The target is a DsrE family protein from Imperialibacter.

Target sequence: MEHRIVIQVEHYGSGLTARLADMQADLGAANIEVVLHGEAVRALIGDVQLPLVNSIIACQRALRSQQIDPEQLPAGVQVVPSGLAQIVRRQTEGWAYLKL

Starting antibody Fv, numbered sequentially along each chain: VH: EVQLQESGPSLVKPSQTLSLTCSVTGDSVDDYQRSWIRKFPGNKLEYMGYIISEDFRYYHPSLKSRISITRDTSKNQYYLQLNSVTTEDTATYYCASNNLEVWGAGTTVTVSS VL: DIVLTQSPATLSVTPGDSVSLSCRASQSVNNNLHWYQQKSHESPRLLIKYAAIRASGIPSRFSGSGSGTDFTLSINSVETEDFGMYFCQQFYGKRVTFGGGTKLEIK

This is the structural model for those sequences.
Amino acid sequence: MEHRIVIQVEHYGSGLTARLADMQADLGAANIEVVLHGEAVRALIGDVQLPLVNSIIACQRALRSQQIDPEQLPAGVQVVPSGLAQIVRRQTEGWAYLKL
Amino acid sequence: EVQLQESGPSLVKPSQTLSLTCSVTGDSVDDYQRSWIRKFPGNKLEYMGYIISEDFRYYHPSLKSRISITRDTSKNQYYLQLNSVTTEDTATYYCASNNLEVWGAGTTVTVSS
Amino acid sequence: DIVLTQSPATLSVTPGDSVSLSCRASQSVNNNLHWYQQKSHESPRLLIKYAAIRASGIPSRFSGSGSGTDFTLSINSVETEDFGMYFCQQFYGKRVTFGGGTKLEIK
Repeated sequence: MEHRIVIQVEHYGSGLTARLADMQADLGAANIEVVLHGEAVRALIGDVQLPLVNSIIACQRALRSQQIDPEQLPAGVQVVPSGLAQIVRRQTEGWAYLKL
Repeated sequence: EVQLQESGPSLVKPSQTLSLTCSVTGDSVDDYQRSWIRKFPGNKLEYMGYIISEDFRYYHPSLKSRISITRDTSKNQYYLQLNSVTTEDTATYYCASNNLEVWGAGTTVTVSS
Repeated sequence: DIVLTQSPATLSVTPGDSVSLSCRASQSVNNNLHWYQQKSHESPRLLIKYAAIRASGIPSRFSGSGSGTDFTLSINSVETEDFGMYFCQQFYGKRVTFGGGTKLEIK
């Protein structure tokens, strides 16, 4: 059975990558989508190691608020207009929800 | 479910502007990042860019001087405009969204005199 | 840009054969690699996400493996509808790039 998990991240803590790796190891087959909003989107332009998860989503409103241009983002990062709307859509699709 | 369909001319003359439309059904065009990709003869694929909103767009650097991606939420459509085309722009053009999980059928555009 | 090299360019098989298609990256892309199928006159179809995860609705005969620079798409017992082009795509770097494709054709 493959777990489907959407993870809301508002503040990108230094231990986040390790916590996600541990969760992936514990769950086995998992489809993990991380939604960055608030100040967490600054991790996308810093020298921070991003988590090795199935999907990294950035909230466009958060990027605008942090003055981050699209060209500064890694190619693997998807941008959605609203990170909160994305989280709701995944929950409506039956994904488990976590806030870290 | 979400469906995407490209439309536009199949033949464009060099130096003209290529204009394509992607019609979206099954969701609202402003719900997701909407992309354009093209496939050249010989099967080489190129990611061209995307639109999120009128003030948040990404264009491939090699195309930035002549590409424009726009949308019309009232028609549930988004558009590709590529200026000053040459024969090197002959390709099949695809619209795509949802992290390239959903693609249109593609439309072939030939640039020739 | 990160170059993806697919091999072989063409693979001729009989239905029922099991096959492996290779994608090699010019530098590590971790697991940030997708596989697509494209049949003649059709749009690309996402098969495998993140090197190893089957996309929704994809038959279990398709599987992906690898990480870093070497990736494999495996098709266990090829069916007649499987013939067509297969592309890998990376999204680790600043720009998305695609491999040149492998054509799977009937022997």

Nothing here has been tested at the bench, so every structure and every effect on binding is a model's prediction.

The first trial puts glycine in place of light-chain Phe91, a CDR-L3 residue that rests against target Ala75 and Gly76 and shares a backbone hydrogen bond with the latter. Computationally, the glycine variant binds comparably to the starting design, which remains the parent sequence. The hydrogen bond survives, since it needs no side chain, but the packing at this position disappears. Light-chain Val96 now meets target Ala75, while heavy-chain Asn99 loses its packing against target Gln78. The ring may contribute little, or the new valine contact may make up for it.

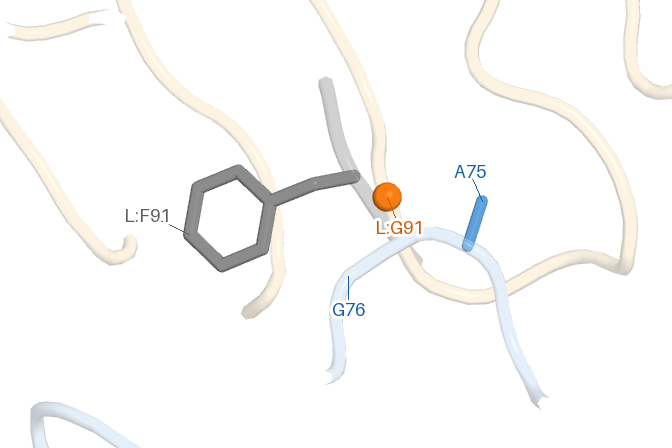
Glycine in place of light-chain Phe91 beside target Ala75 and Gly76, with the old side chain in gray, the new one in orange and the target's residues in blue. Only one of the repeated predictions is pictured each time, with dashes for its possible hydrogen bonds; the text goes by what most predictions agree on, which may be fewer bonds.

The next trial tries asparagine in place of the same light-chain Phe91, again removing the ring from target Ala75 and Gly76. Compared with the parent sequence, this mutation produces tighter predicted binding, and it is carried forward. Asparagine keeps both the packing and the backbone hydrogen bond. The contacts alone don't explain the gain, though a compact polar side chain may suit the exposed backbone of this target loop better than a bulky hydrophobic one.

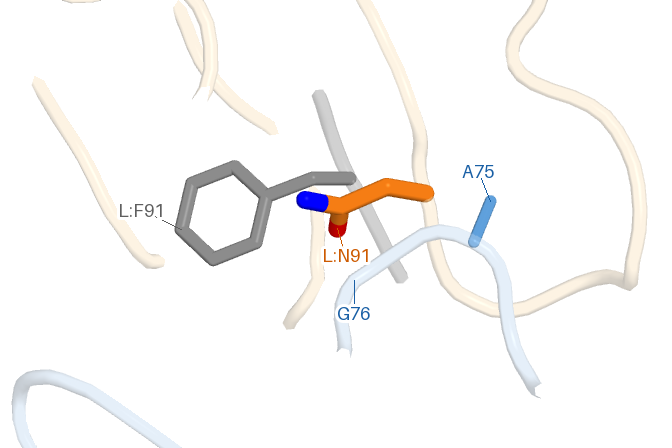
Asparagine in place of light-chain Phe91, with target Ala75 and Gly76.

In CDR-H1, asparagine goes in place of heavy-chain Gln33, which lies against target Gln78 and hydrogen-bonds to the backbone of target Val79. This variant is predicted to underperform the parent sequence, so glutamine stays. Asparagine only grazes those residues, and the hydrogen bond is gone. Heavy-chain Tyr32 picks up target Gln78 and Val80, but heavy-chain Ile52 loses target Gln60 and heavy-chain Tyr58 loses target Pro70. The likely problem is reach: asparagine carries the same amide on a side chain one methylene shorter, apparently too short to meet the target strand.

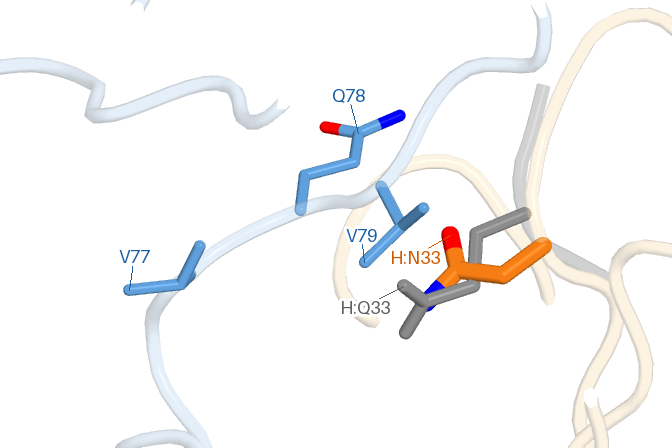
Asparagine in place of heavy-chain Gln33, with target Val77, Gln78 and Val79.

Next comes tryptophan in place of heavy-chain Phe56, whose ring extends from CDR-H2 to touch target Gln60, Leu63, Pro70 and Val79. The tryptophan variant is a stronger predicted hit and becomes the parent sequence. It keeps those contacts and adds target Arg64 and Asp69, although heavy-chain Ile52 comes away from target Gln60. The broader indole probably covers more of this partly hydrophobic patch, where target helix and strand residues lie together.

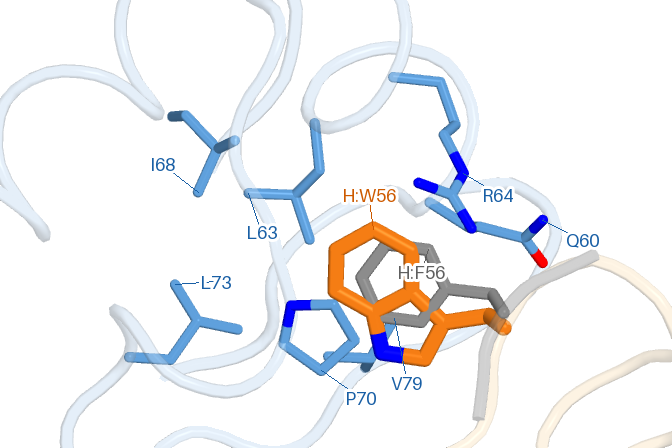
Tryptophan in place of heavy-chain Phe56, among target Gln60, Leu63, Arg64, Ile68, Pro70, Leu73 and Val79.

Also in CDR-H2, valine is tried in place of heavy-chain Ile52, which sits against target Val79 and Pro81. By prediction, this likely makes the Fv a tighter binder, and valine joins the parent sequence. Although smaller, it touches target Val80 as well as Val79 and Pro81. Packing also appears along CDR-H1, where heavy-chain Asp31, Tyr32 and Gln33 meet target Arg89, Gln86 and Gln78, respectively. A plausible reading is that trimming one carbon lets both heavy-chain loops settle closer to the target.

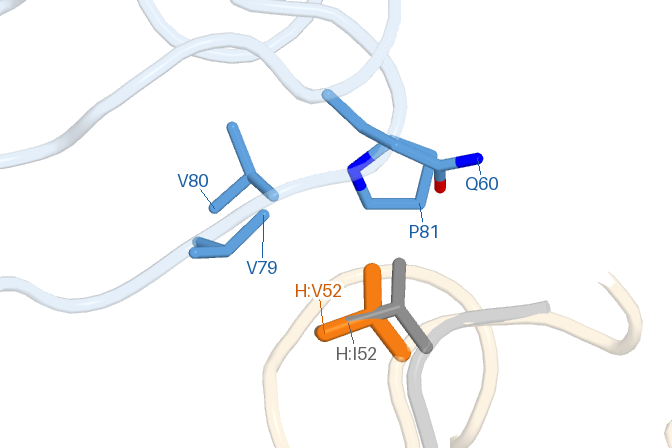
Valine in place of heavy-chain Ile52, with target Gln60, Val79, Val80 and Pro81.

Back in CDR-L3, glycine goes in place of light-chain Asn91, which nestles against target Ala75 and Gly76 and bonds to the backbone of the latter. The computed verdict is reduced binding, so asparagine is retained. Glycine makes backbone hydrogen bonds with both target residues, and light-chain Val96 again meets target Ala75. However, the asparagine's packing is lost, as are the hydrogen bonds from heavy-chain Gln33 and Asn99 to target Gln78. Asparagine may therefore help seat the wider interface. This fits the earlier glycine result: glycine matches phenylalanine, and asparagine is favored over either.

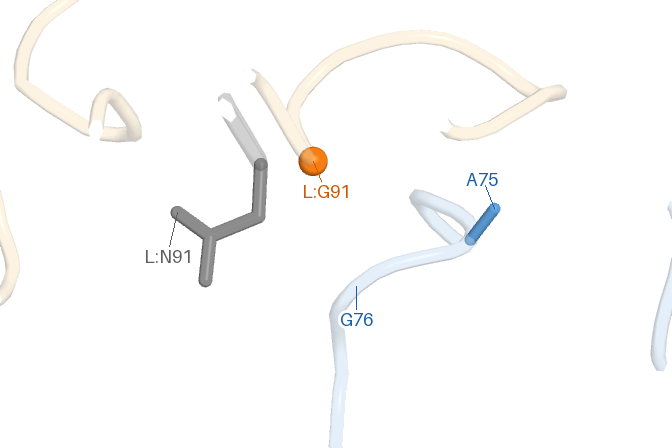
Glycine in place of light-chain Asn91, with target Ala75 and Gly76.

The following trial puts glutamate in place of light-chain Asn31, a CDR-L1 residue in contact with target Leu52. In the model, the variant binds comparably to the parent sequence, and the mutation is not kept. Glutamate only brushes the leucine, which offers its charge no partner. Since loosening this contact has no evident cost, it is probably a minor one.

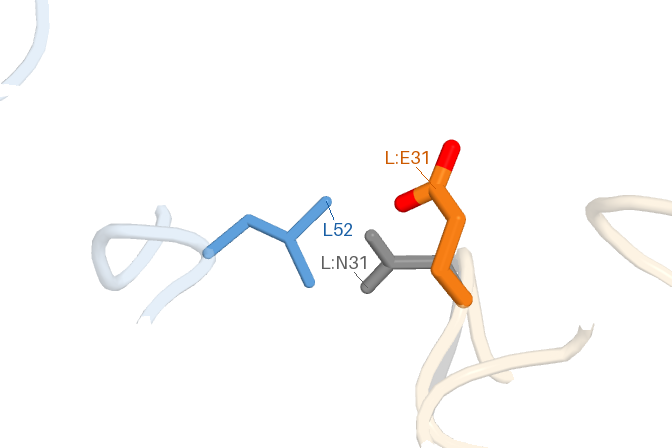
Glutamate in place of light-chain Asn31, with target Leu52.

Threonine is then tried in place of light-chain Val96, which has only a glancing contact from CDR-L3 to target Ala75. The mutation produces equivalent predicted binding, and the parent sequence keeps valine. Threonine's contact with the alanine is just as faint. The side chains are similar in shape, and exchanging a methyl for a hydroxyl presumably matters little with so little target surface nearby.

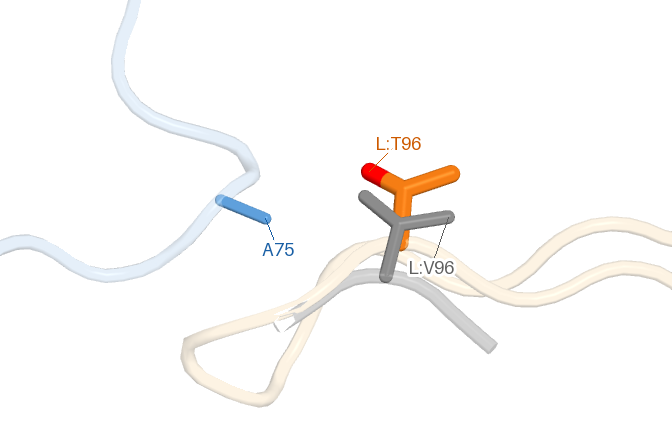
Threonine in place of light-chain Val96, with target Ala75.

Next is glutamine in place of heavy-chain Asp55 in CDR-H2. This aspartate forms a salt bridge with target Arg64 in the starting design, but in the current parent sequence it only skims target Gln60 and Arg64. The glutamine variant is predicted to match the parent sequence and is set aside. Its longer, neutral side chain does lie against target Arg64, which suggests that neither this extra packing nor the negative charge is decisive.

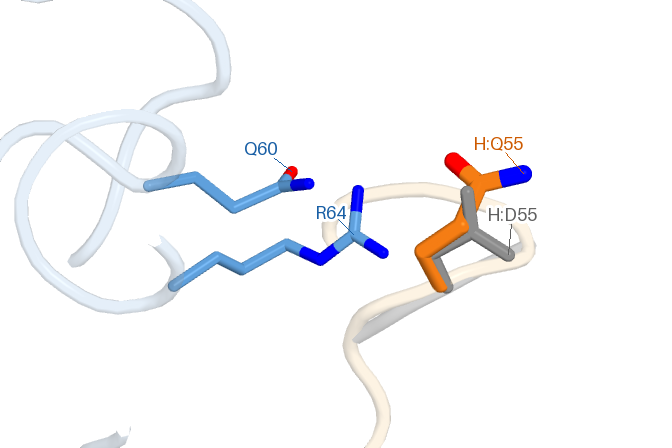
Glutamine in place of heavy-chain Asp55, with target Gln60 and Arg64.

In CDR-H1, asparagine goes in place of heavy-chain Asp31, which leans on target Arg89 and forms a salt bridge with it. The result is a comparable predicted hit, leaving the parent sequence unchanged. Asparagine stays against the arginine and hydrogen-bonds to it through both side chain and backbone, while heavy-chain Tyr32 moves its hydrogen bond from target Arg89 to Arg90. Neutral hydrogen bonds seem able to stand in for the salt bridge, as often happens where water weakens a charge pair.

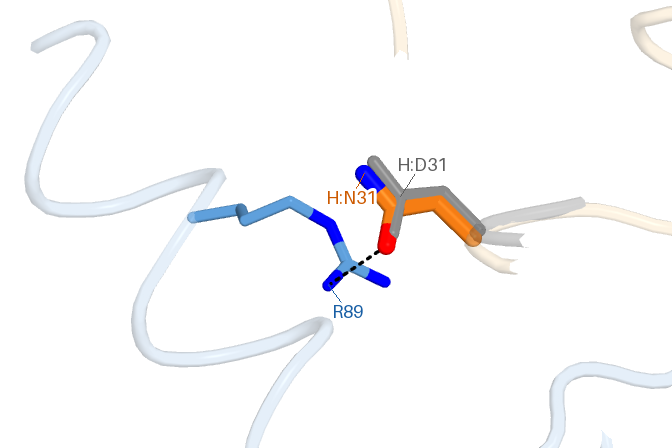
Asparagine in place of heavy-chain Asp31, with target Arg89.

Another trial places tyrosine where light-chain Lys94 reaches from CDR-L3 to target Gln72. The Fv is expected to bind neither more tightly nor more loosely than the parent sequence, so lysine stays. The ring spreads across target Gln72, Leu73 and Pro74, but heavy-chain Tyr32 loses its packing against target Gln86 and its hydrogen bond to target Arg89. A gain on one side of the interface may be cancelled by a loss on the other.

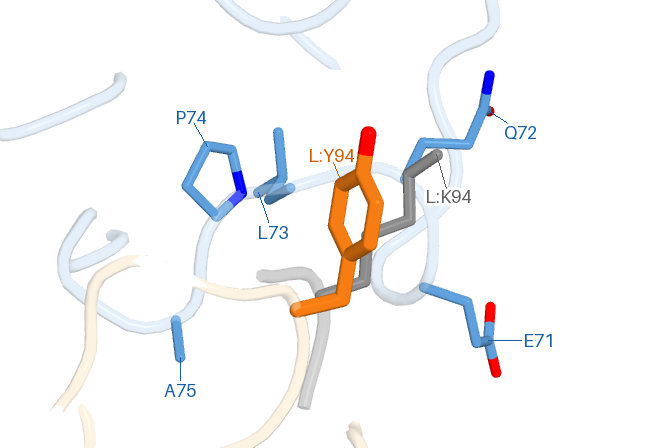
Tyrosine in place of light-chain Lys94, with target Glu71, Gln72, Leu73, Pro74 and Ala75.

Tyrosine is also tried in place of heavy-chain Asp31, the salt-bridge partner of target Arg89. The modelled verdict is unchanged binding, and the mutation is dropped. Tyrosine lies against the arginine and hydrogen-bonds to it through its own backbone, while heavy-chain Tyr32 loses its bond to that residue. With aspartate, asparagine and tyrosine all faring alike, this position appears not to need a particular charge or size.

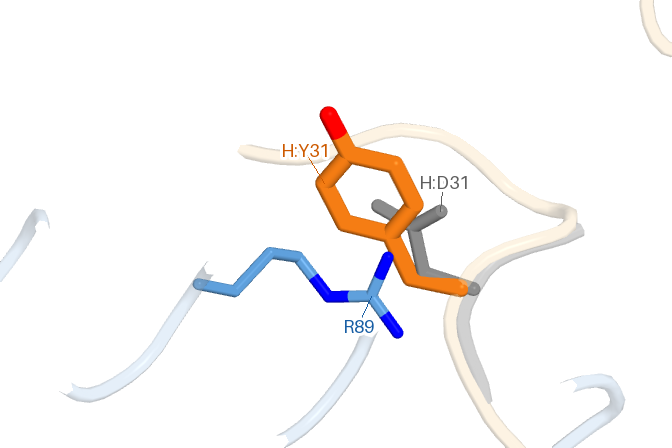
Tyrosine in place of heavy-chain Asp31, with target Arg89.

In CDR-H2, asparagine goes in place of heavy-chain Tyr58, whose ring covers target Pro70 and Glu71. Computationally, this variant binds about as well as the parent sequence, which keeps its tyrosine. Asparagine holds on to the proline but no longer reaches the glutamate. The extra surface covered by the ring apparently adds little.

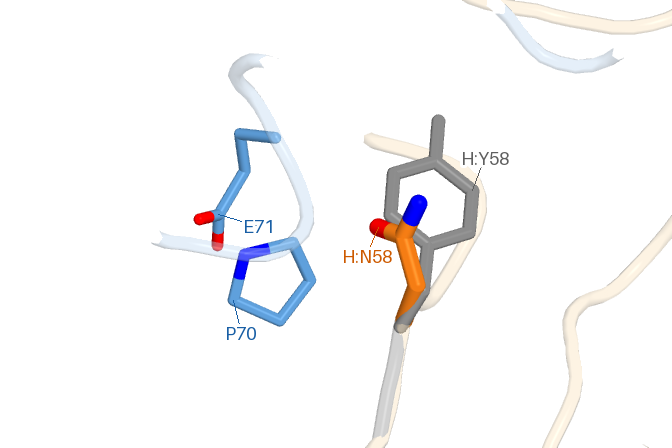
Asparagine in place of heavy-chain Tyr58, with target Pro70 and Glu71.

Then comes arginine in place of heavy-chain Tyr32, the CDR-H1 residue that touches target Gln86 and hydrogen-bonds to target Arg89. The mutation gives predicted binding equivalent to that of the parent sequence and is not adopted. The tyrosine's contacts vanish, and the new positive charge sits near target Arg89 and Arg90. That looks unfavorable, so the contacts don't explain the tie, though solvent may screen the repulsion between these flexible side chains.

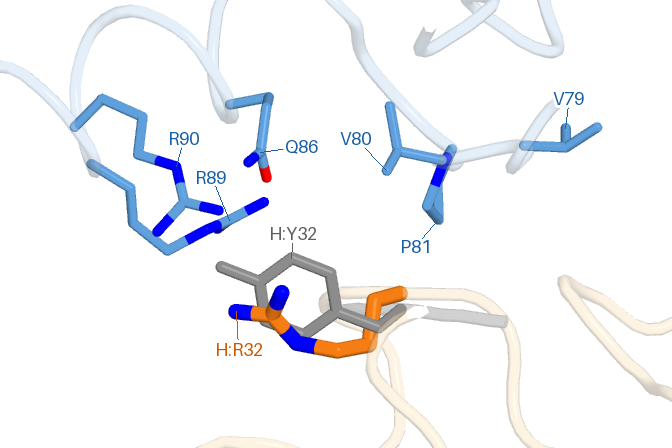
Arginine in place of heavy-chain Tyr32, with target Val79, Val80, Pro81, Gln86, Arg89 and Arg90.

Arginine is also tried in place of light-chain Tyr92, a CDR-L3 residue that hardly reaches target Pro74. This variant is predicted to underperform the parent sequence, so tyrosine stays. Arginine is just as marginal against the proline, and the target contacts offer no explanation. One possibility is that tyrosine supports the shape of the loop, whose flanking light-chain Asn91 and Gly93 both bond to the target backbone.

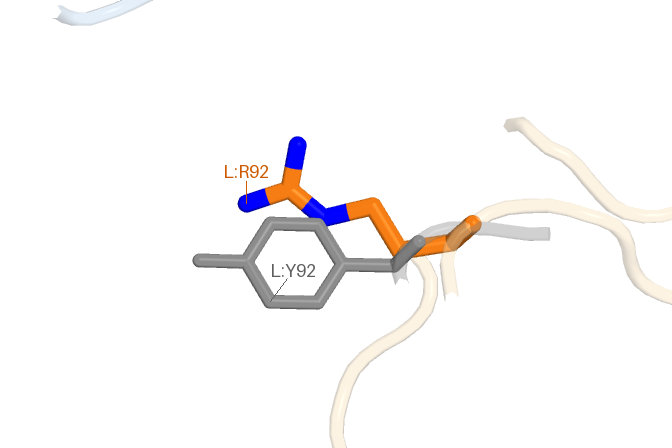
Arginine in place of light-chain Tyr92, with no target residue close enough to be drawn.

The best design overall carries asparagine in place of light-chain Phe91, tryptophan in place of heavy-chain Phe56 and valine in place of heavy-chain Ile52. It is predicted to bind far better than the starting design, and its interface is modelled with confidence.

Final sequence: VH: EVQLQESGPSLVKPSQTLSLTCSVTGDSVDDYQRSWIRKFPGNKLEYMGYIVSEDWRYYHPSLKSRISITRDTSKNQYYLQLNSVTTEDTATYYCASNNLEVWGAGTTVTVSS VL: DIVLTQSPATLSVTPGDSVSLSCRASQSVNNNLHWYQQKSHESPRLLIKYAAIRASGIPSRFSGSGSGTDFTLSINSVETEDFGMYFCQQNYGKRVTFGGGTKLEIK

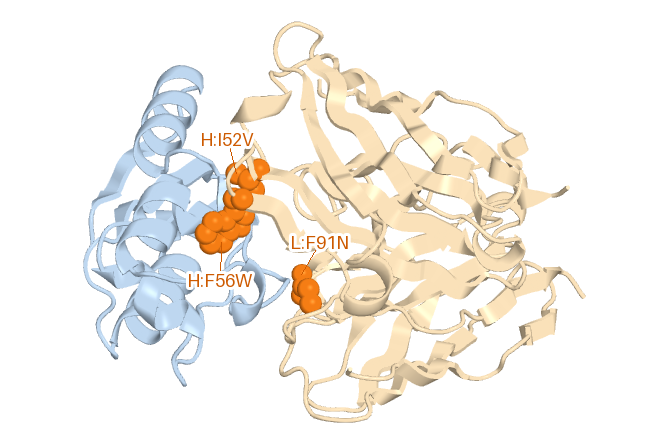
The whole final complex, with the target in pale blue, the binder in pale orange and the side chains that differ from the start as orange spheres.

Against this target, the predictions favor a heavy chain fitted closely around the target strand from Gln78 to Val80 and the helical surface beside it. That means a large aromatic, tryptophan, at heavy-chain position 56 to cover target Gln60, Leu63, Pro70 and Val79, and a small branched hydrophobe, valine, at heavy-chain position 52 against target Val79 to Pro81. Heavy-chain position 33 does better with the reach of glutamine, which bonds to the backbone of target Val79 and joins heavy-chain Asn99 in holding target Gln78. In the light chain, the favored arrangement is a compact, polar Asn91 with Gly93, pairing backbone to backbone with target Gly76 and Ala75, and Tyr92 kept between them.

The predictions argue against shortening heavy-chain Gln33, reducing light-chain Asn91 to glycine or putting arginine at light-chain position 92. Heavy-chain positions 31, 32, 55 and 58 and light-chain positions 31, 94 and 96 accept the mutations tried without a clear change, so modelled binding seems to depend more on side-chain fit at the central positions than on charge pairing or added contacts around them.